Scientist: The target is ribosome hibernation promoting factor from Gammaproteobacteria: MQLNVSGHHVEVTESMRDYVGAKVDKIARHFDIVSDVQCILTVEKLRHKAEATAKVNGGTIHCEHTEEDMYAAIDGLVDKLERRVRKYKEKQVDHHARDNQKTRFA

The starting binder is a nanobody, numbered sequentially along its chain: QVQLQESGGGLVQAGGSLRLSCAASGNTFSIFYMGWYRQAPGKEREFVAGIARSRTSYADSVKGRFTISRDNAKNTVYLQMNSLKPEDTAVYYCAADDGRLAKEYWGQGTQVTVSS

This is the structural model for those sequences.
Amino acid sequence: MQLNVSGHHVEVTESMRDYVGAKVDKIARHFDIVSDVQCILTVEKLRHKAEATAKVNGGTIHCEHTEEDMYAAIDGLVDKLERRVRKYKEKQVDHHARDNQKTRFA
Amino acid sequence: QVQLQESGGGLVQAGGSLRLSCAASGNTFSIFYMGWYRQAPGKEREFVAGIARSRTSYADSVKGRFTISRDNAKNTVYLQMNSLKPEDTAVYYCAADDGRLAKEYWGQGTQVTVSS
Repeated sequence: MQLNVSGHHVEVTESMRDYVGAKVDKIARHFDIVSDVQCILTVEKLRHKAEATAKVNGGTIHCEHTEEDMYAAIDGLVDKLERRVRKYKEKQVDHHARDNQKTRFA
Repeated sequence: QVQLQESGGGLVQAGGSLRLSCAASGNTFSIFYMGWYRQAPGKEREFVAGIARSRTSYADSVKGRFTISRDNAKNTVYLQMNSLKPEDTAVYYCAADDGRLAKEYWGQGTQVTVSS
């Protein structure tokens, strides 16, 4: 898995890079379907946005979160990313089960 | 302006434990992140553990052995280091980051030496 963290209108501190890096790496190792993650941290006035684009098996996942400080923004981003990666992996498994037998019609 | 003061370093035998403390003083209202870093002789400084509010992160090399915690009333972060190894020998630095201004603050470091 490869991770890139860049800033837009903000100088990414060592602490910010390490904070987002540790959390995203945990997601990528836990779910093993994540191969490449690009994170962009943006500051516009009082808005702090953390966004990520993750390459997964057969697709990409985009997440972003905005807060009044960058660490809160990173926390929100990571929560969203983990949830969406989990759902993507679960849907991938369910898709294979559905192809083998037609089940799970609501 | 924020000042950081580390304490708790020292000499310990392998398998032993130490607890590091880092007290923050000054204008700490906007400090959302505090963390521990270490630098061994001849190596670059590396991340050890971080805490933002109640959320924690750890380097793989210390997971399960080290615990970071924070006492907001005392503006103090702690690093409990258990099952210490000679490889943990380093100067340990406390860092704080103002998440609104991207402003980092660093302590002067405390030496941890783990003898075999």

Where do they meet?

Colleague: Mainly on the target's helices, at residues including S15, Y19, K23, M70 and Y71, with T13, E68 and D69 in adjoining loops and H48 on a strand. The complexes are models, and every binding outcome is a prediction drawn from them.

Scientist: The first round swaps a residue in the binder's CDR3, D97F. What happens?

Colleague: It is strongly disfavored by the calculation. D97 hydrogen-bonds to the target's T13 and Y71 and rests against S15. Phenylalanine is bulkier and cannot form those bonds, which may be why the variant has no reliable placement.

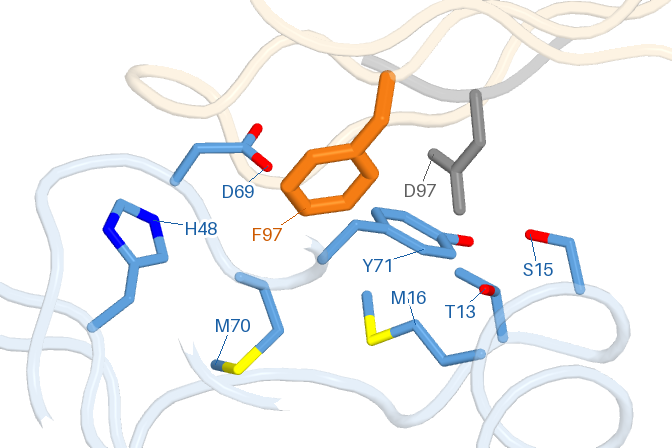
D97F near target T13, S15 and Y71, with the old side chain gray, the new one orange and target residues blue. In every panel, a dashed line is a polar contact in that particular model; the description keeps to bonds found in a majority of the models.

Scientist: And a small residue there, D97A?

Colleague: That underperforms in silico, though less severely, and its position is also uncertain. Alanine is unlikely to crowd anything, so the missing carboxylate seems costly in itself.

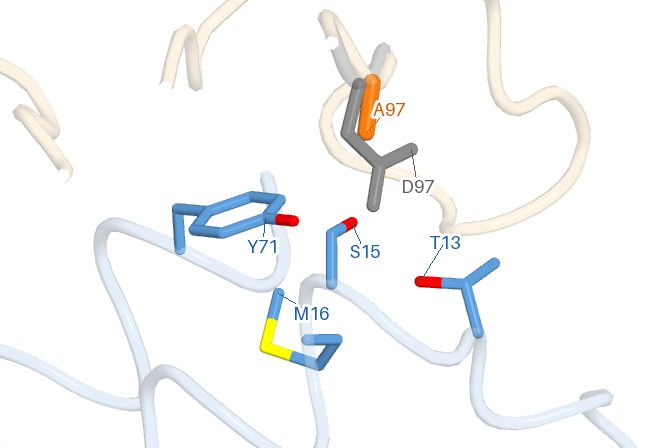
D97A with target T13, S15, M16 and Y71.

Scientist: What about A102F, further along CDR3?

Colleague: The prediction is about level. Alanine only grazes the target, whereas phenylalanine settles against its V10, V12, M16, V43 and M70. A ring suits that hydrophobic patch chemically, so the contacts don't explain the lack of gain. The starting design remains the current lead.

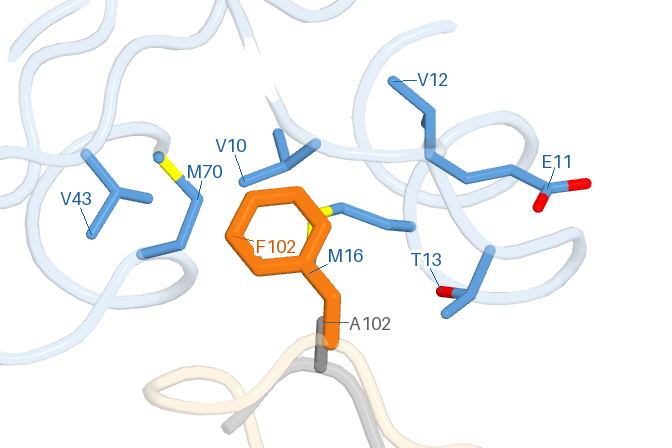
A102F among target V10, V12, M16, V43 and M70.

Scientist: How does Y33D in CDR1 fare?

Colleague: It is expected to be a much weaker binder. Y33 lies against the target's S15, Y19 and Y71. Aspartate would put a short, charged group beside aromatic rings, probably a poor match, and no dependable complex emerges.

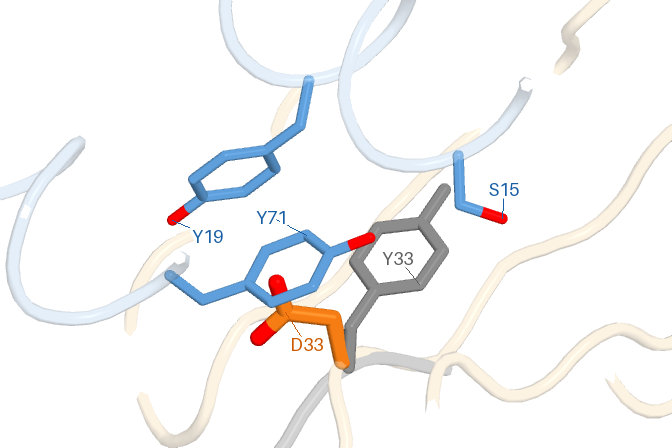
Y33D laid onto the earlier design's pose, beside target S15, Y19 and Y71.

Scientist: Back in CDR3, what does E104K do?

Colleague: The calculation disfavors it. E104 touches the target's T13 and E14 and hydrogen-bonds to S15, including its backbone. An acid suits the exposed backbone NH groups at the start of a helix, and lysine presumably cannot fill that role. The variant's placement is unresolved.

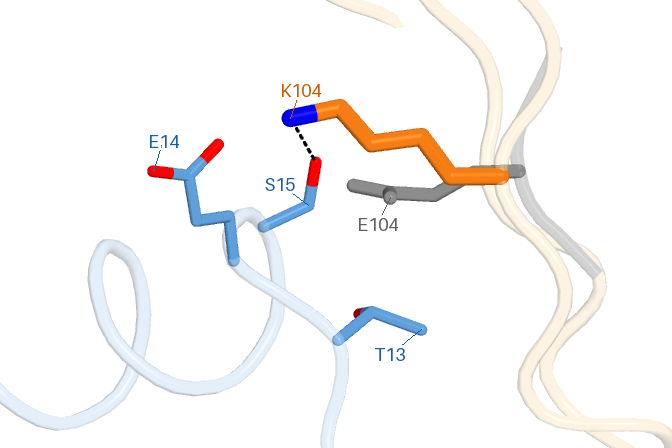
E104K with target T13, E14 and S15.

Scientist: And G99E, in the same loop?

Colleague: A weaker binder is expected. G99 makes a backbone-to-backbone hydrogen bond with the target's M70. A side chain may hinder so close an approach, and this one brings negative charge near the target's D69, but the model is too uncertain to confirm either cause.

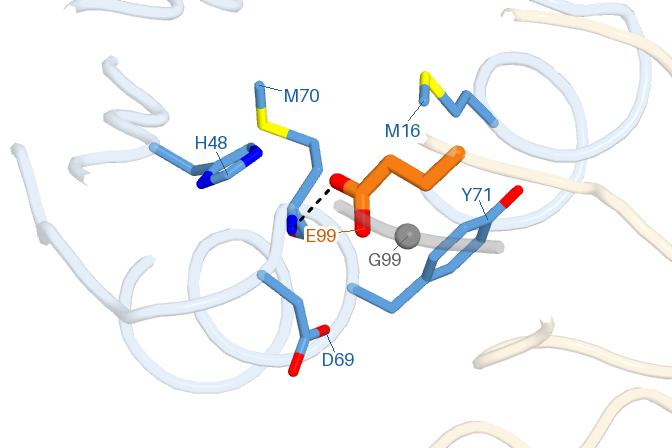
G99E near target H48, D69 and M70.

Scientist: What comes of Y33N?

Colleague: It underperforms badly in silico, with no trustworthy pose. Asparagine is neutral, so charge alone seems not to explain the aspartate result. Both lack the broad ring that meets the target's Y19 and Y71.

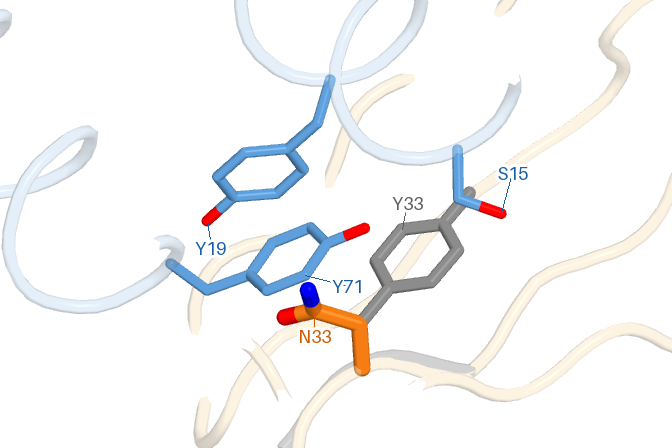
Y33N laid onto the earlier design's pose, beside target S15, Y19 and Y71.

Scientist: And Y33F?

Colleague: This swap is favored by the calculation and becomes the current lead. The ring still meets the target's S15, Y19 and Y71. Elsewhere, binder Y37 and S57 gain contact with target D18 and Y19 respectively, while binder R55 loses its salt bridge and hydrogen bond to target D75. Shedding the hydroxyl may let the ring seat more comfortably.

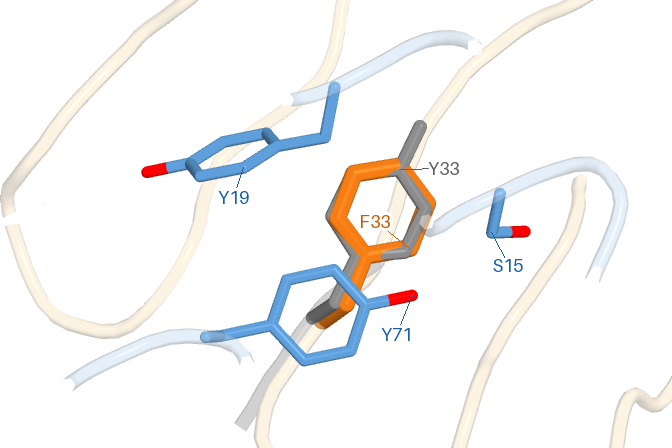
Y33F against target S15, Y19 and Y71.

Scientist: With F33 in place, how does D97F do?

Colleague: It is strongly disfavored in the calculation, and again cannot be placed reliably. The aspartate's hydrogen bonds to target T13 and Y71 appear to matter in this background too.

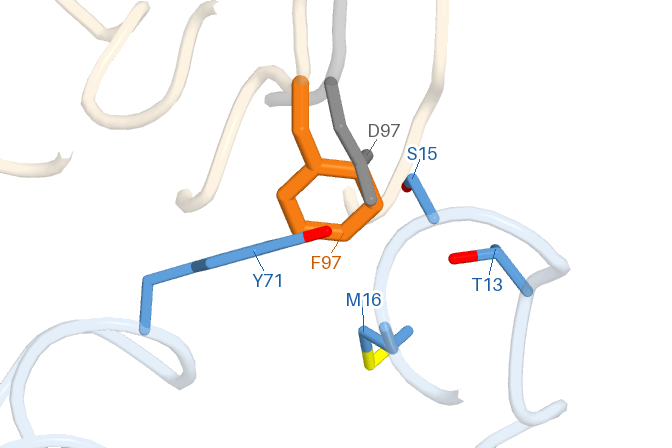
D97F in the F33 background, with target T13, S15, M16 and Y71.

Scientist: What about F32S in CDR1?

Colleague: It outperforms the current lead in silico by a wide margin and takes its place. F32 leans on the target's D69, while serine hydrogen-bonds to it, and a hydroxyl is plausibly the better partner for a carboxylate. Binder R55 and R100 also regain salt bridges to target D75 and E68, although binder D60 moves near the like-charged target D25.

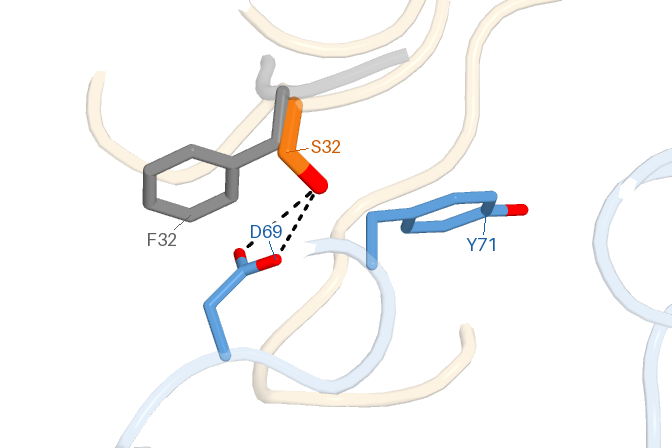
F32S beside target D69 and Y71.

Scientist: And D97A on that design?

Colleague: It is expected to bind more weakly. This time there is a pose to read: alanine still touches the target's Y71, but the hydrogen bonds to T13 and Y71 are gone. The binder's CDR2 also loses contacts with target Y71, A72 and D75, suggesting that D97 helps position more than its own loop.

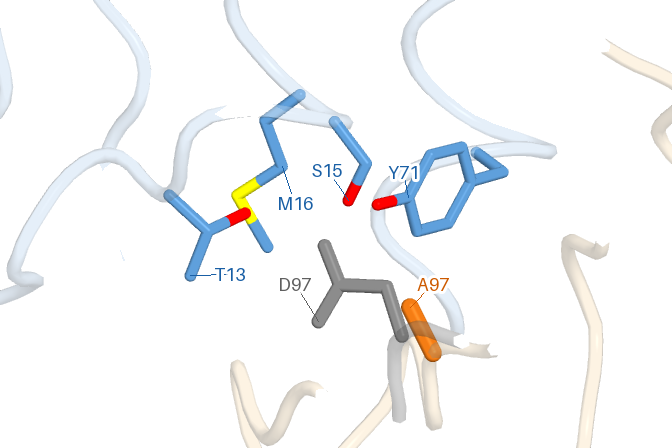
D97A in the S32 and F33 background, with target T13, S15, M16 and Y71.

Scientist: In CDR2, what does T56V change?

Colleague: The predicted outcome barely moves, so T56 stays. Either residue hydrogen-bonds to the target's K23 through its backbone, which probably makes the side chain secondary. Binder S57 gains a hydrogen bond to K23 without evident benefit.

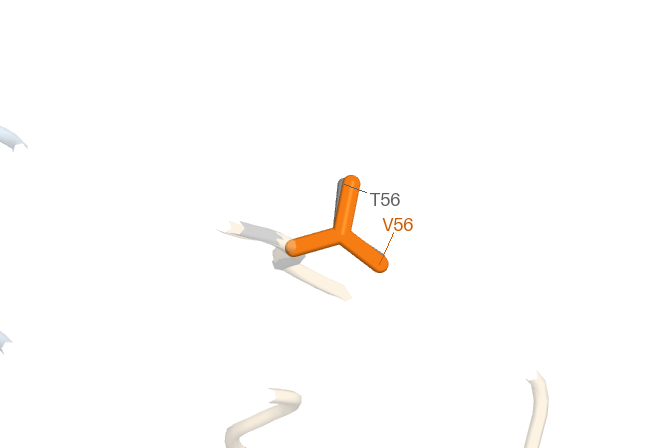
T56V, with no target residue close enough to be drawn.

Scientist: How about G99H?

Colleague: It underperforms in silico. Histidine touches the target's H48 and hydrogen-bonds to D69, but the backbone bond to M70 disappears. So do the backbone bond from binder R100 to target H48 and the salt bridge from binder R55 to target D75. Taken with G99E, this suggests the loop needs glycine to lie close.

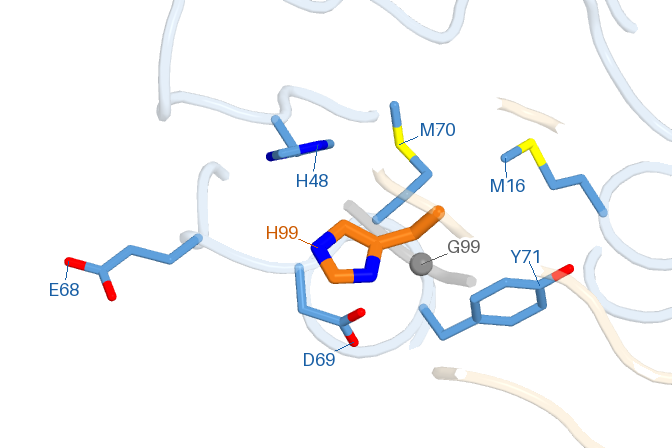
G99H near target H48, E68, D69 and M70.

Scientist: And F33D?

Colleague: The calculation heavily disfavors it and gives no settled pose. As with Y33D, the likely cost is replacing a ring with a small acid against the target's Y19 and Y71.

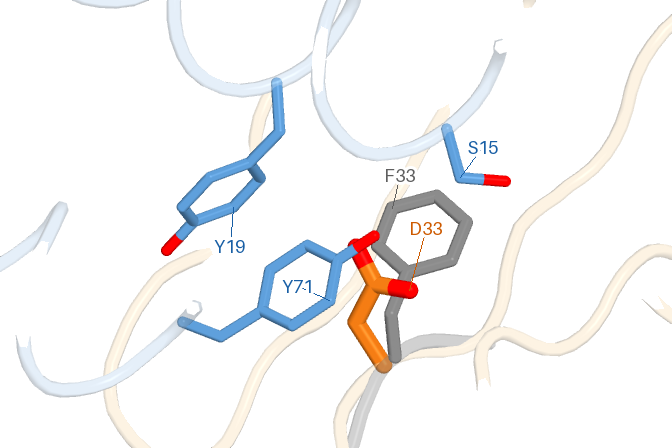
F33D laid onto the earlier design's pose, beside target S15, Y19 and Y71.

Scientist: What happens with S57A in CDR2?

Colleague: A stronger binder is expected, and it becomes the current lead. Serine only brushes the target's Y19, A22 and K23, whereas alanine nestles against Y19 and K23. A methyl group probably suits the ring and the lysine's hydrocarbon stem better than a hydroxyl does. The gain comes despite binder R55 losing its salt bridge to target D75.

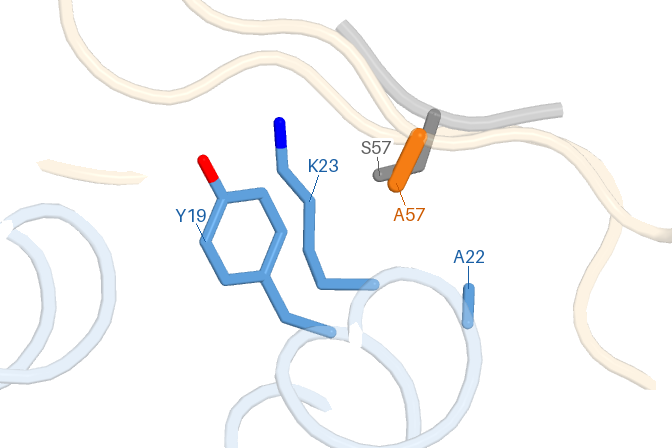
S57A with target Y19, A22 and K23.

Scientist: And F33I?

Colleague: It is expected to be a far weaker binder. Isoleucine still reaches the target's Y19 and Y71 but loses S15. Binder S32 gains contact with target Y71, while binder A52 loses it and binder A102 leaves target M16. Hydrophobicity alone seems insufficient here, and the flat aromatic shape appears to count.

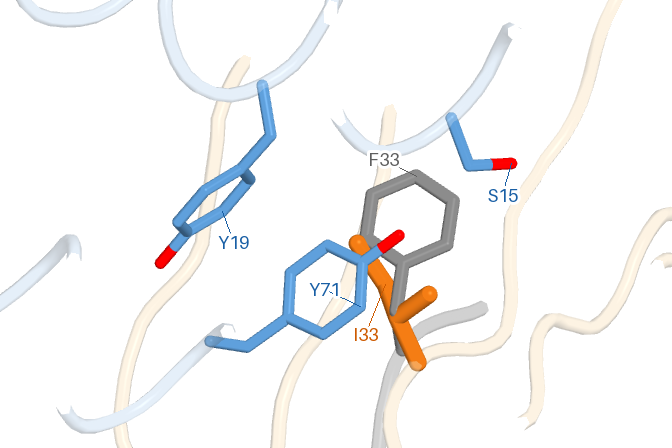
F33I against target S15, Y19 and Y71.

Scientist: Which design comes out best overall?

Colleague: The one carrying F32S, Y33F and S57A: QVQLQESGGGLVQAGGSLRLSCAASGNTFSISFMGWYRQAPGKEREFVAGIARSRTAYADSVKGRFTISRDNAKNTVYLQMNSLKPEDTAVYYCAADDGRLAKEYWGQGTQVTVSS

It far outperforms the starting design in silico, and its interface is modeled with confidence.

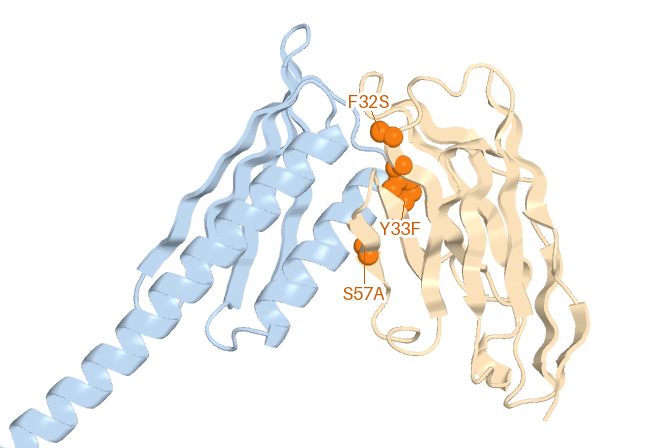
The whole final complex, with the target pale blue, the binder pale orange and side chains that differ from the start as orange spheres.

Scientist: So what does this target want from a binder?

Colleague: The predictions favor an aromatic ring at binder position 33, preferably phenylalanine, against the target's Y19 and Y71. They favor serine at 32 to hydrogen-bond with target D69, and alanine at 57 against target Y19 and K23. In CDR3 they favor keeping D97 for target T13 and Y71, G99 for the backbone of target M70, and E104 for target S15.

They disfavor small polar or branched residues at binder position 33, nonpolar replacements at 97, bulky side chains at 99 and charge reversal at 104. Valine at 56 and phenylalanine at 102 are tolerated without predicted gain, so extra contact alone is a poor guide.